# A nanobody against a DUF5666 domain

The surface this nanobody covers is mostly one loop of its target, a DUF5666 domain-containing protein from Cyanophyceae. All structures and outcomes here are computed, with no measured affinities behind them.

Target sequence: MIEVTGTIDKQDVGVGTWVIKATDGTVYELRQLPNDLKQKGLKAVVTGTVLEDAMSIAMVGPILSVTKAATL

Starting nanobody: QVQLQESGGGLVQAGGSLRLSCAASGSIYRINEMGWYRQAPGKEREFVATILSSGSTIYADSVKGRFTISRDNAKNTVYLQMNSLKPEDTAVYYCAVRARLLGRSGPYNAYWGQGTQVTVSS

Numbering is sequential along each chain, rather than by an antibody scheme. Every swap is in the binder, and each variant is compared with the baseline, the best design so far.

## Around target Met59 and Glu52

What does G35I do in CDR1?

Prediction: Binding is weaker. Binder Gly35 only grazes target Met59, and with isoleucine the complex cannot be modelled reliably. A branched side chain may crowd this spot.

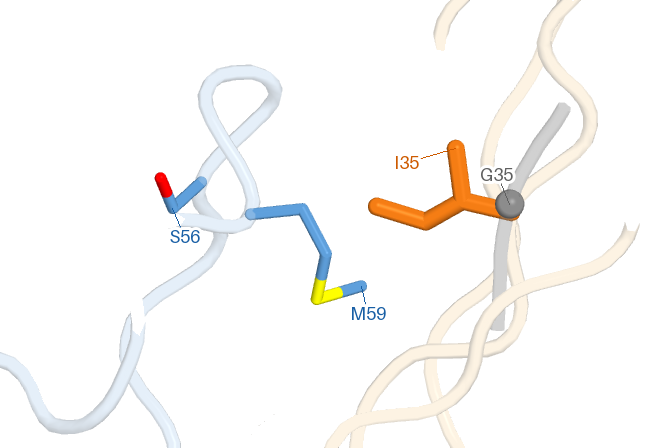
G35I near target Ser56 and Met59, with the old side chain gray, the new one orange and target residues blue. Here and below, any dashes link polar atoms that lie close in one sampled model; the text counts only contacts that most of the models share.

How does G35P + Y108F + N109L fare?

Prediction: It comes out behind. In the baseline, CDR3's Tyr108 lies against target Glu52, while its Asn109 brushes target Thr26, Gly61 and Pro62. The variant removes polar groups from both and puts proline beside target Met59. No dependable model emerges to separate these effects.

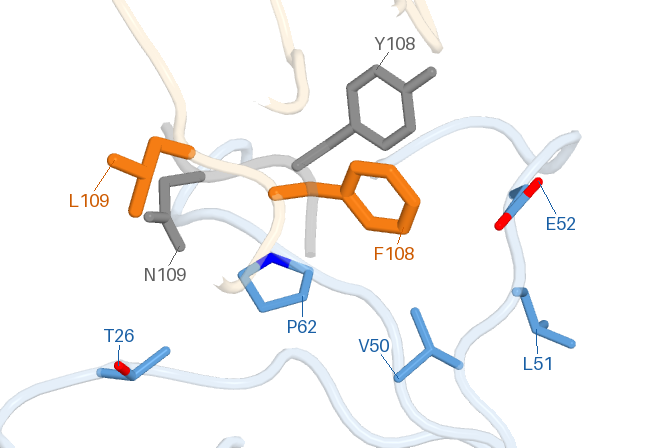
Y108F and N109L near target Thr26, Val50, Leu51, Glu52 and Pro62.

What about Y108N alone?

Prediction: It ranks higher and becomes the baseline. The binder's ring against target Glu52 gives way to an amide that lightly touches Glu52, Gly61 and Pro62. A small polar group may suit this acidic edge better than an aromatic one.

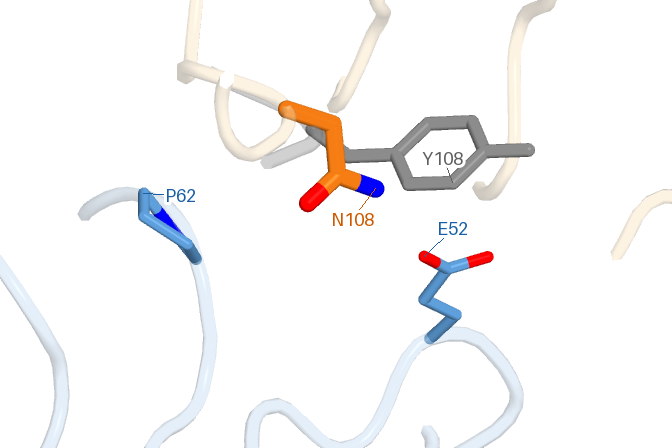
Y108N beside target Glu52 and Pro62.

What follows from E33G + N108W + A110P?

Prediction: Binding is far weaker, with no trustworthy arrangement of the complex. Binder Glu33 normally rests on target Met55, Ser56 and Met59 and hydrogen-bonds to the Ser56 backbone, which a glycine has no side chain to do. Tryptophan adds bulk at 108, and proline constrains CDR3 where Ala110 meets target Met59 and Val60. Any of these could contribute.

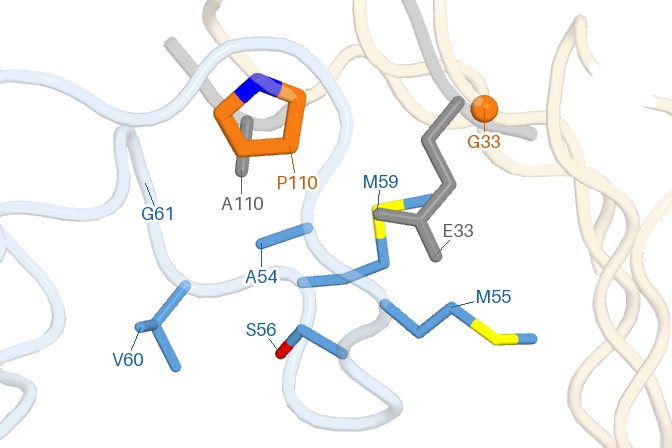
A110P and E33G along target Ala54 to Ser56 and Met59 to Gly61.

How does I58M + A110I compare?

Prediction: It is inferior by the score. Binder Met58 in CDR2 keeps target Met55 and adds target Ile57, while binder Ile110 extends to target Gly61. Binder Asn32 gains a hydrogen bond to target Glu52, but binder Arg98 leaves Gly61. These mostly added contacts do not explain the result.

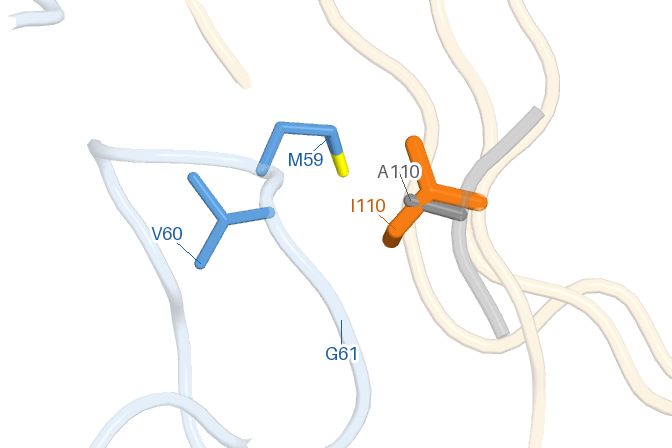
A110I beside target Met59, Val60 and Gly61.

What happens with A96S + R100Q in CDR3?

Prediction: It falls far behind. Binder Ser96 still meets target Met59, but neutral Gln100 gives up the baseline's salt bridge from Arg100 to target Glu52. Binder Asn32 also loses its bond to the Glu52 backbone, and binder Pro107 leaves target Tyr28 and Pro62. The missing charge is a plausible cause, though a hydroxyl beside oily Met59 may cost something too.

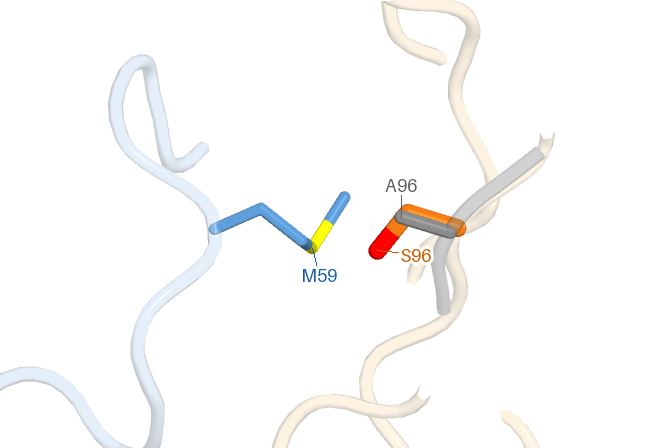
A96S beside target Met59.

## CDR2 and target Met55

Where does I51L + S56A + T57P land?

Prediction: It ranks lower. All three original binder residues just skim target Met55, and afterward only Ala56 does. Packing also disappears between binder Glu33 and target Ser56, and between binder Ala110 and target Val60. Reshaping CDR2 may shift how the whole nanobody sits.

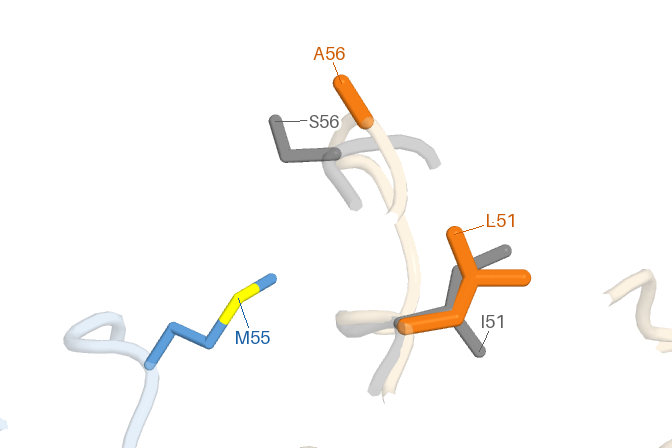
S56A and I51L near target Met55.

What is the effect of N32H + I58W + A110H?

Prediction: The swaps greatly diminish binding. Rings replace the binder's Asn32, which bonds to the backbone of target Glu52, its Ile58 on target Met55, and its Ala110 on target Met59 and Val60. Crowding is conceivable, but the model is too uncertain to locate it.

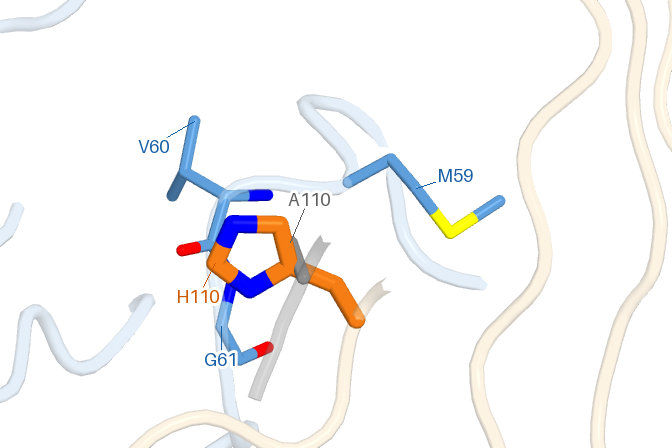
A110H near target Met59, Val60 and Gly61.

And I58F + R100V?

Prediction: This variant is markedly inferior by the score. Binder Phe58 keeps target Met55, but Val100 cannot pair with target Glu52. New contacts form at target Ala54 and Ser56, while binder Phe47 leaves target Ile57. As with Gln100, the bond from binder Asn32 to the Glu52 backbone goes too, suggesting that Arg100 helps hold this edge in place.

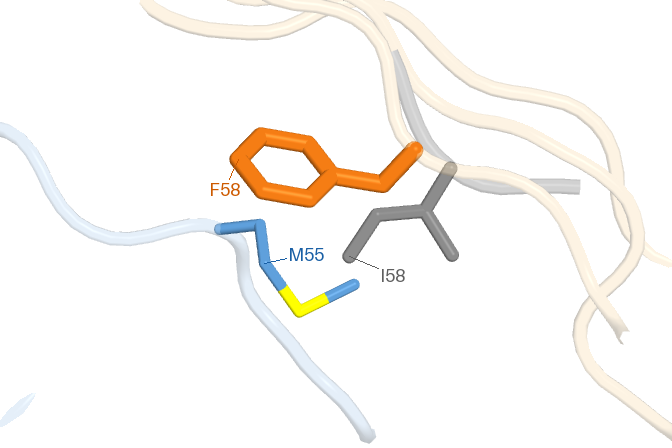
I58F beside target Met55.

What does I58W + A96V + R100H give?

Prediction: Binding is much weaker, and the binder's placement is unresolved. Larger side chains face target Met55 and Met59, while histidine, short and mostly uncharged, is an unlikely substitute for arginine at target Glu52. The blame cannot be divided.

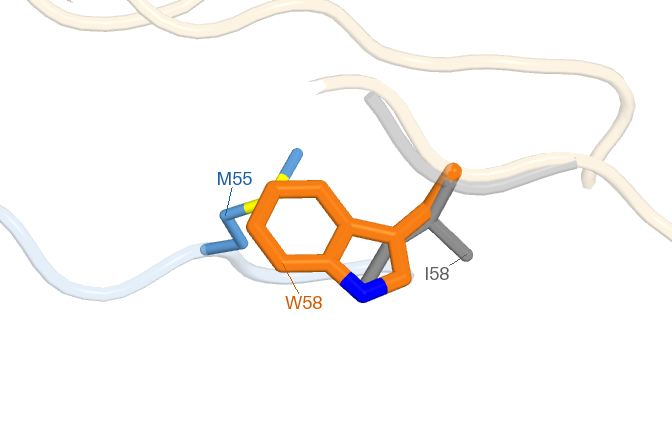
I58W near target Met55, with the variant laid onto the earlier design's pose.

## CDR1 and CDR3 along the target loop

How does E33H + A110L perform?

Prediction: It ranks far lower, without a credible bound structure. Histidine may be unable to reproduce binder Glu33's bond to the target Ser56 backbone, and leucine may overfill binder Ala110's place against target Met59 and Val60.

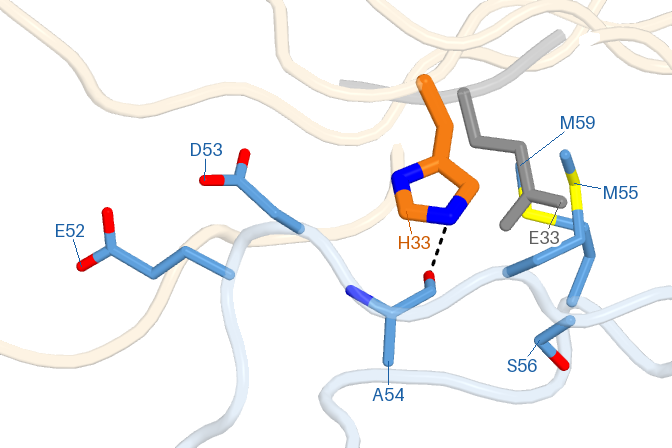
E33H near target Glu52 to Ser56 and Met59.

What happens with G35I + T57N?

Prediction: The pair comes out behind. Binder Asn57 grazes target Met55 as threonine does. Binder Ile35 now presses on target Ile57 and Met59, but framework Tyr37 of the binder loses its packing on both. The isoleucine seems to displace an existing partner, which fits the crowding suggested for G35I alone.

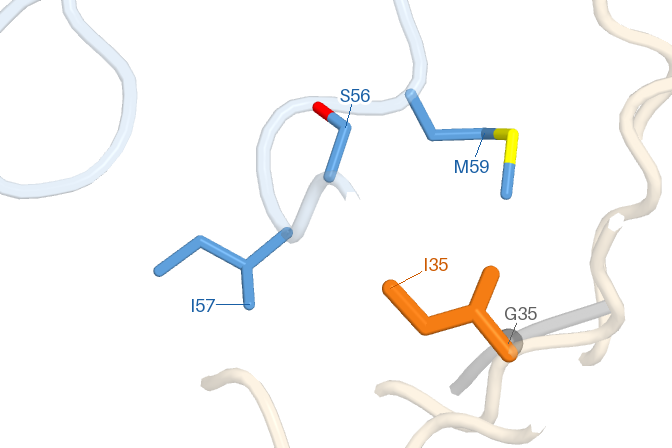
G35I beside target Ser56, Ile57 and Met59.

How does V97L + N108D turn out?

Prediction: Binding is far weaker, and no reliable complex is found. Binder Val97 has only marginal contact with target Met59, so leucine might act through CDR3's shape. Binder Asp108 would bring negative charge near target Glu52, where repulsion is possible.

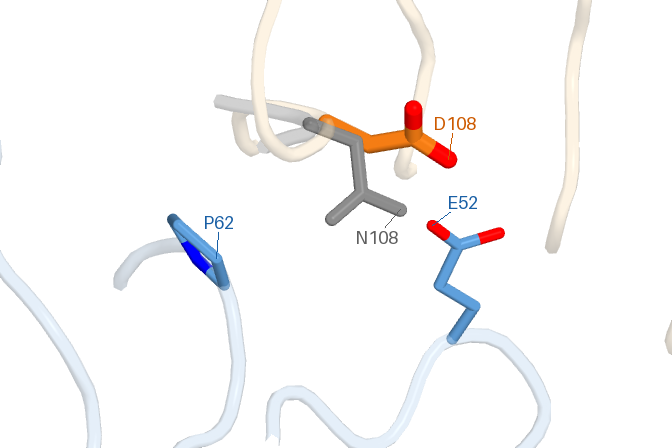
N108D near target Glu52 and Pro62.

What does N108L do by itself?

Prediction: It diminishes binding. Binder Leu108 makes the same faint contacts as asparagine with target Glu52, Gly61 and Pro62, so contacts alone offer no explanation. Since asparagine also outranks tyrosine, a compact, neutral, polar side chain seems preferred.

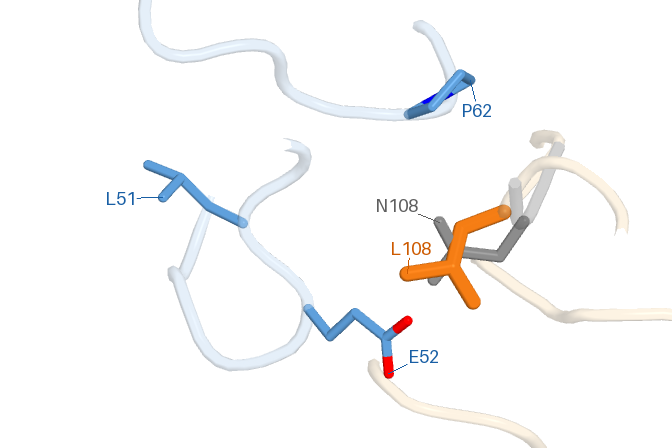
N108L near target Leu51, Glu52 and Pro62.

## Around target Asp53 and Met55

What comes of E33Q + L52M + N109D?

Prediction: The combination boosts binding and is carried forward as the baseline. Binder Gln33 keeps glutamate's packing and its bond to the target Ser56 backbone, while shedding a negative charge near an acidic loop. Binder Met52 covers target Asp53 as well as Met55, and binder Asp109 lightly touches target Val60, Gly61 and Pro62. Hydrogen bonds appear from binder Asn32 to target Asp53 and from binder Arg98 to the target Leu51 backbone. No single swap can be credited.

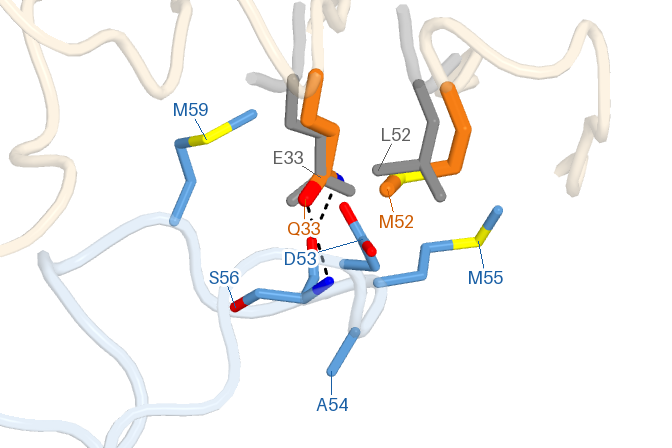
E33Q and L52M near target Asp53, Ala54, Met55, Ser56 and Met59.

What about S56D in CDR2?

Prediction: Binding is essentially unchanged, and the baseline stays. Either residue barely reaches target Met55. Binder Asp109 settles onto target Pro62, while binder Gln33 loses packing on target Ser56 and binder Arg98 loses its bond to target Leu51. This peripheral position appears to tolerate charge.

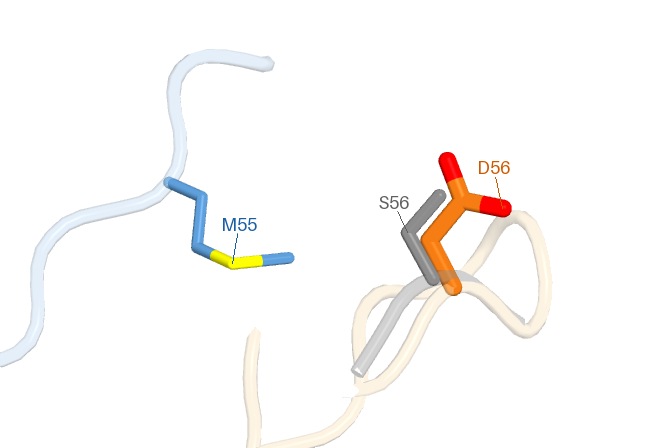
S56D near target Met55.

How does Q33L + T50H + A96V compare?

Prediction: It comes out far behind, with no convincing model of the complex. Leucine lacks the amide with which binder Gln33 bonds to the target Ser56 backbone. The other swaps enlarge binder Thr50 and Ala96, which already touch target Met55 and Met59, so lost bonding and crowding are both candidates.

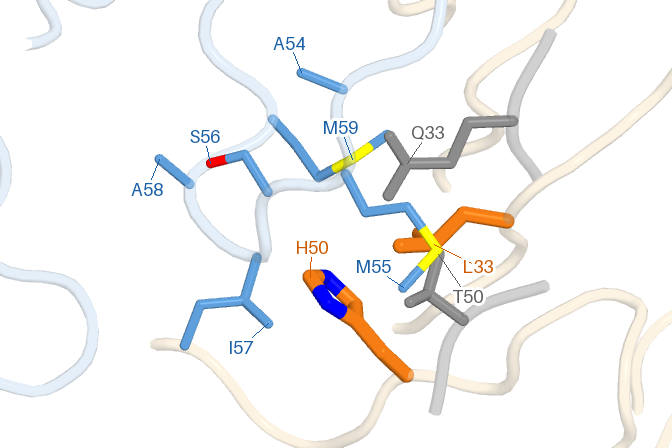
Q33L and T50H along target Ala54 to Met59.

What does I58T + G106S do?

Prediction: It is superior by the score and becomes the baseline. Binder Thr58 rests on target Met55 just as isoleucine does, and position 106 in CDR3 has no lasting target contact before or after. The contacts leave the gain unexplained, although serine might restrain the loop.

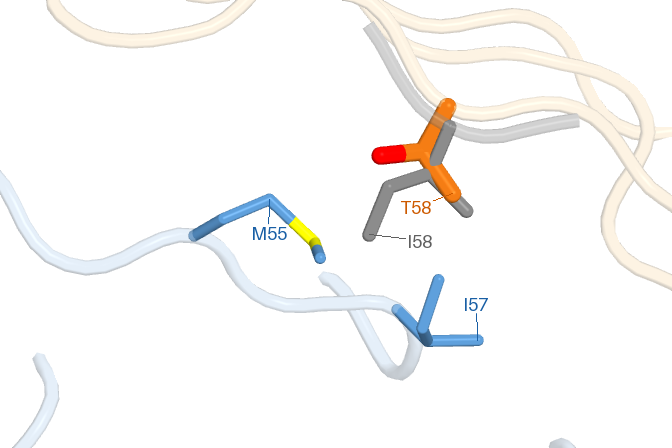
I58T near target Met55 and Ile57.

What is the effect of Y29F + T57S + R104G?

Prediction: It ranks about level, so the swaps are not kept. Binder positions 29 and 104 stay clear of the target, and Ser57 only brushes target Met55. Binder Met52 gains target Ala54, while binder Arg98 loses a bond to the target Glu52 backbone and binder Pro107 leaves target Val50. These shifts may offset one another.

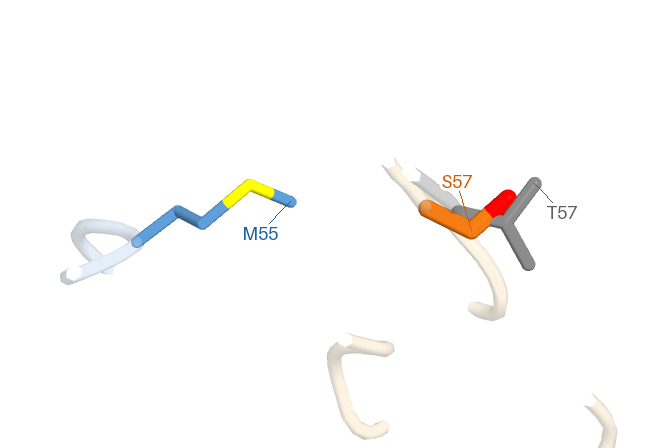
T57S near target Met55.

## The whole interface

The best design carries E33Q + L52M + I58T + G106S + Y108N + N109D. Its predicted binding is far stronger than the starting nanobody's, and its modelled interface is moderately confident.

Final nanobody: QVQLQESGGGLVQAGGSLRLSCAASGSIYRINQMGWYRQAPGKEREFVATIMSSGSTTYADSVKGRFTISRDNAKNTVYLQMNSLKPEDTAVYYCAVRARLLGRSSPNDAYWGQGTQVTVSS

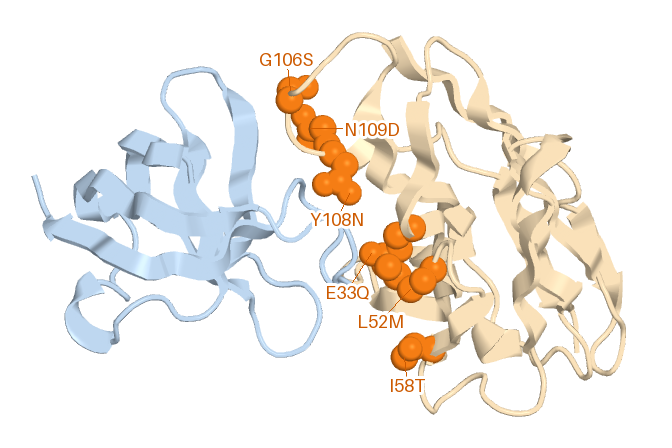
The final complex, with the target pale blue, the binder pale orange and side chains that differ from the start as orange spheres.

The predictions favor close, uncrowded packing on the target's hydrophobic Met55, Ile57 and Met59. Binder Thr50, Met52 and Thr58 cover Met55, framework Tyr37 and Phe47 meet Ile57, and small Ala96 and Ala110 join Trp112 around Met59. Binder Gln33, Tyr37, Arg98 and Trp112 also hydrogen-bond to the loop's backbone, so their polar groups look worth keeping.

At the acidic edge, the predictions favor positive and neutral polar partners. Binder Arg100 and Arg30 form salt bridges with target Glu52 and Asp53, respectively, supported by hydrogen bonds from binder Asn32 and Asn108. Nearby, binder Pro107 rests on target Tyr28, Val50 and Pro62.

The swaps to avoid on this evidence are isoleucine at binder position 35 and tyrosine or leucine at 108. Enlarging positions 58, 96 or 110, replacing Arg100, or putting anything but glutamate or glutamine at 33 also accompanies weaker predicted binding, though those changes are only tested in combination.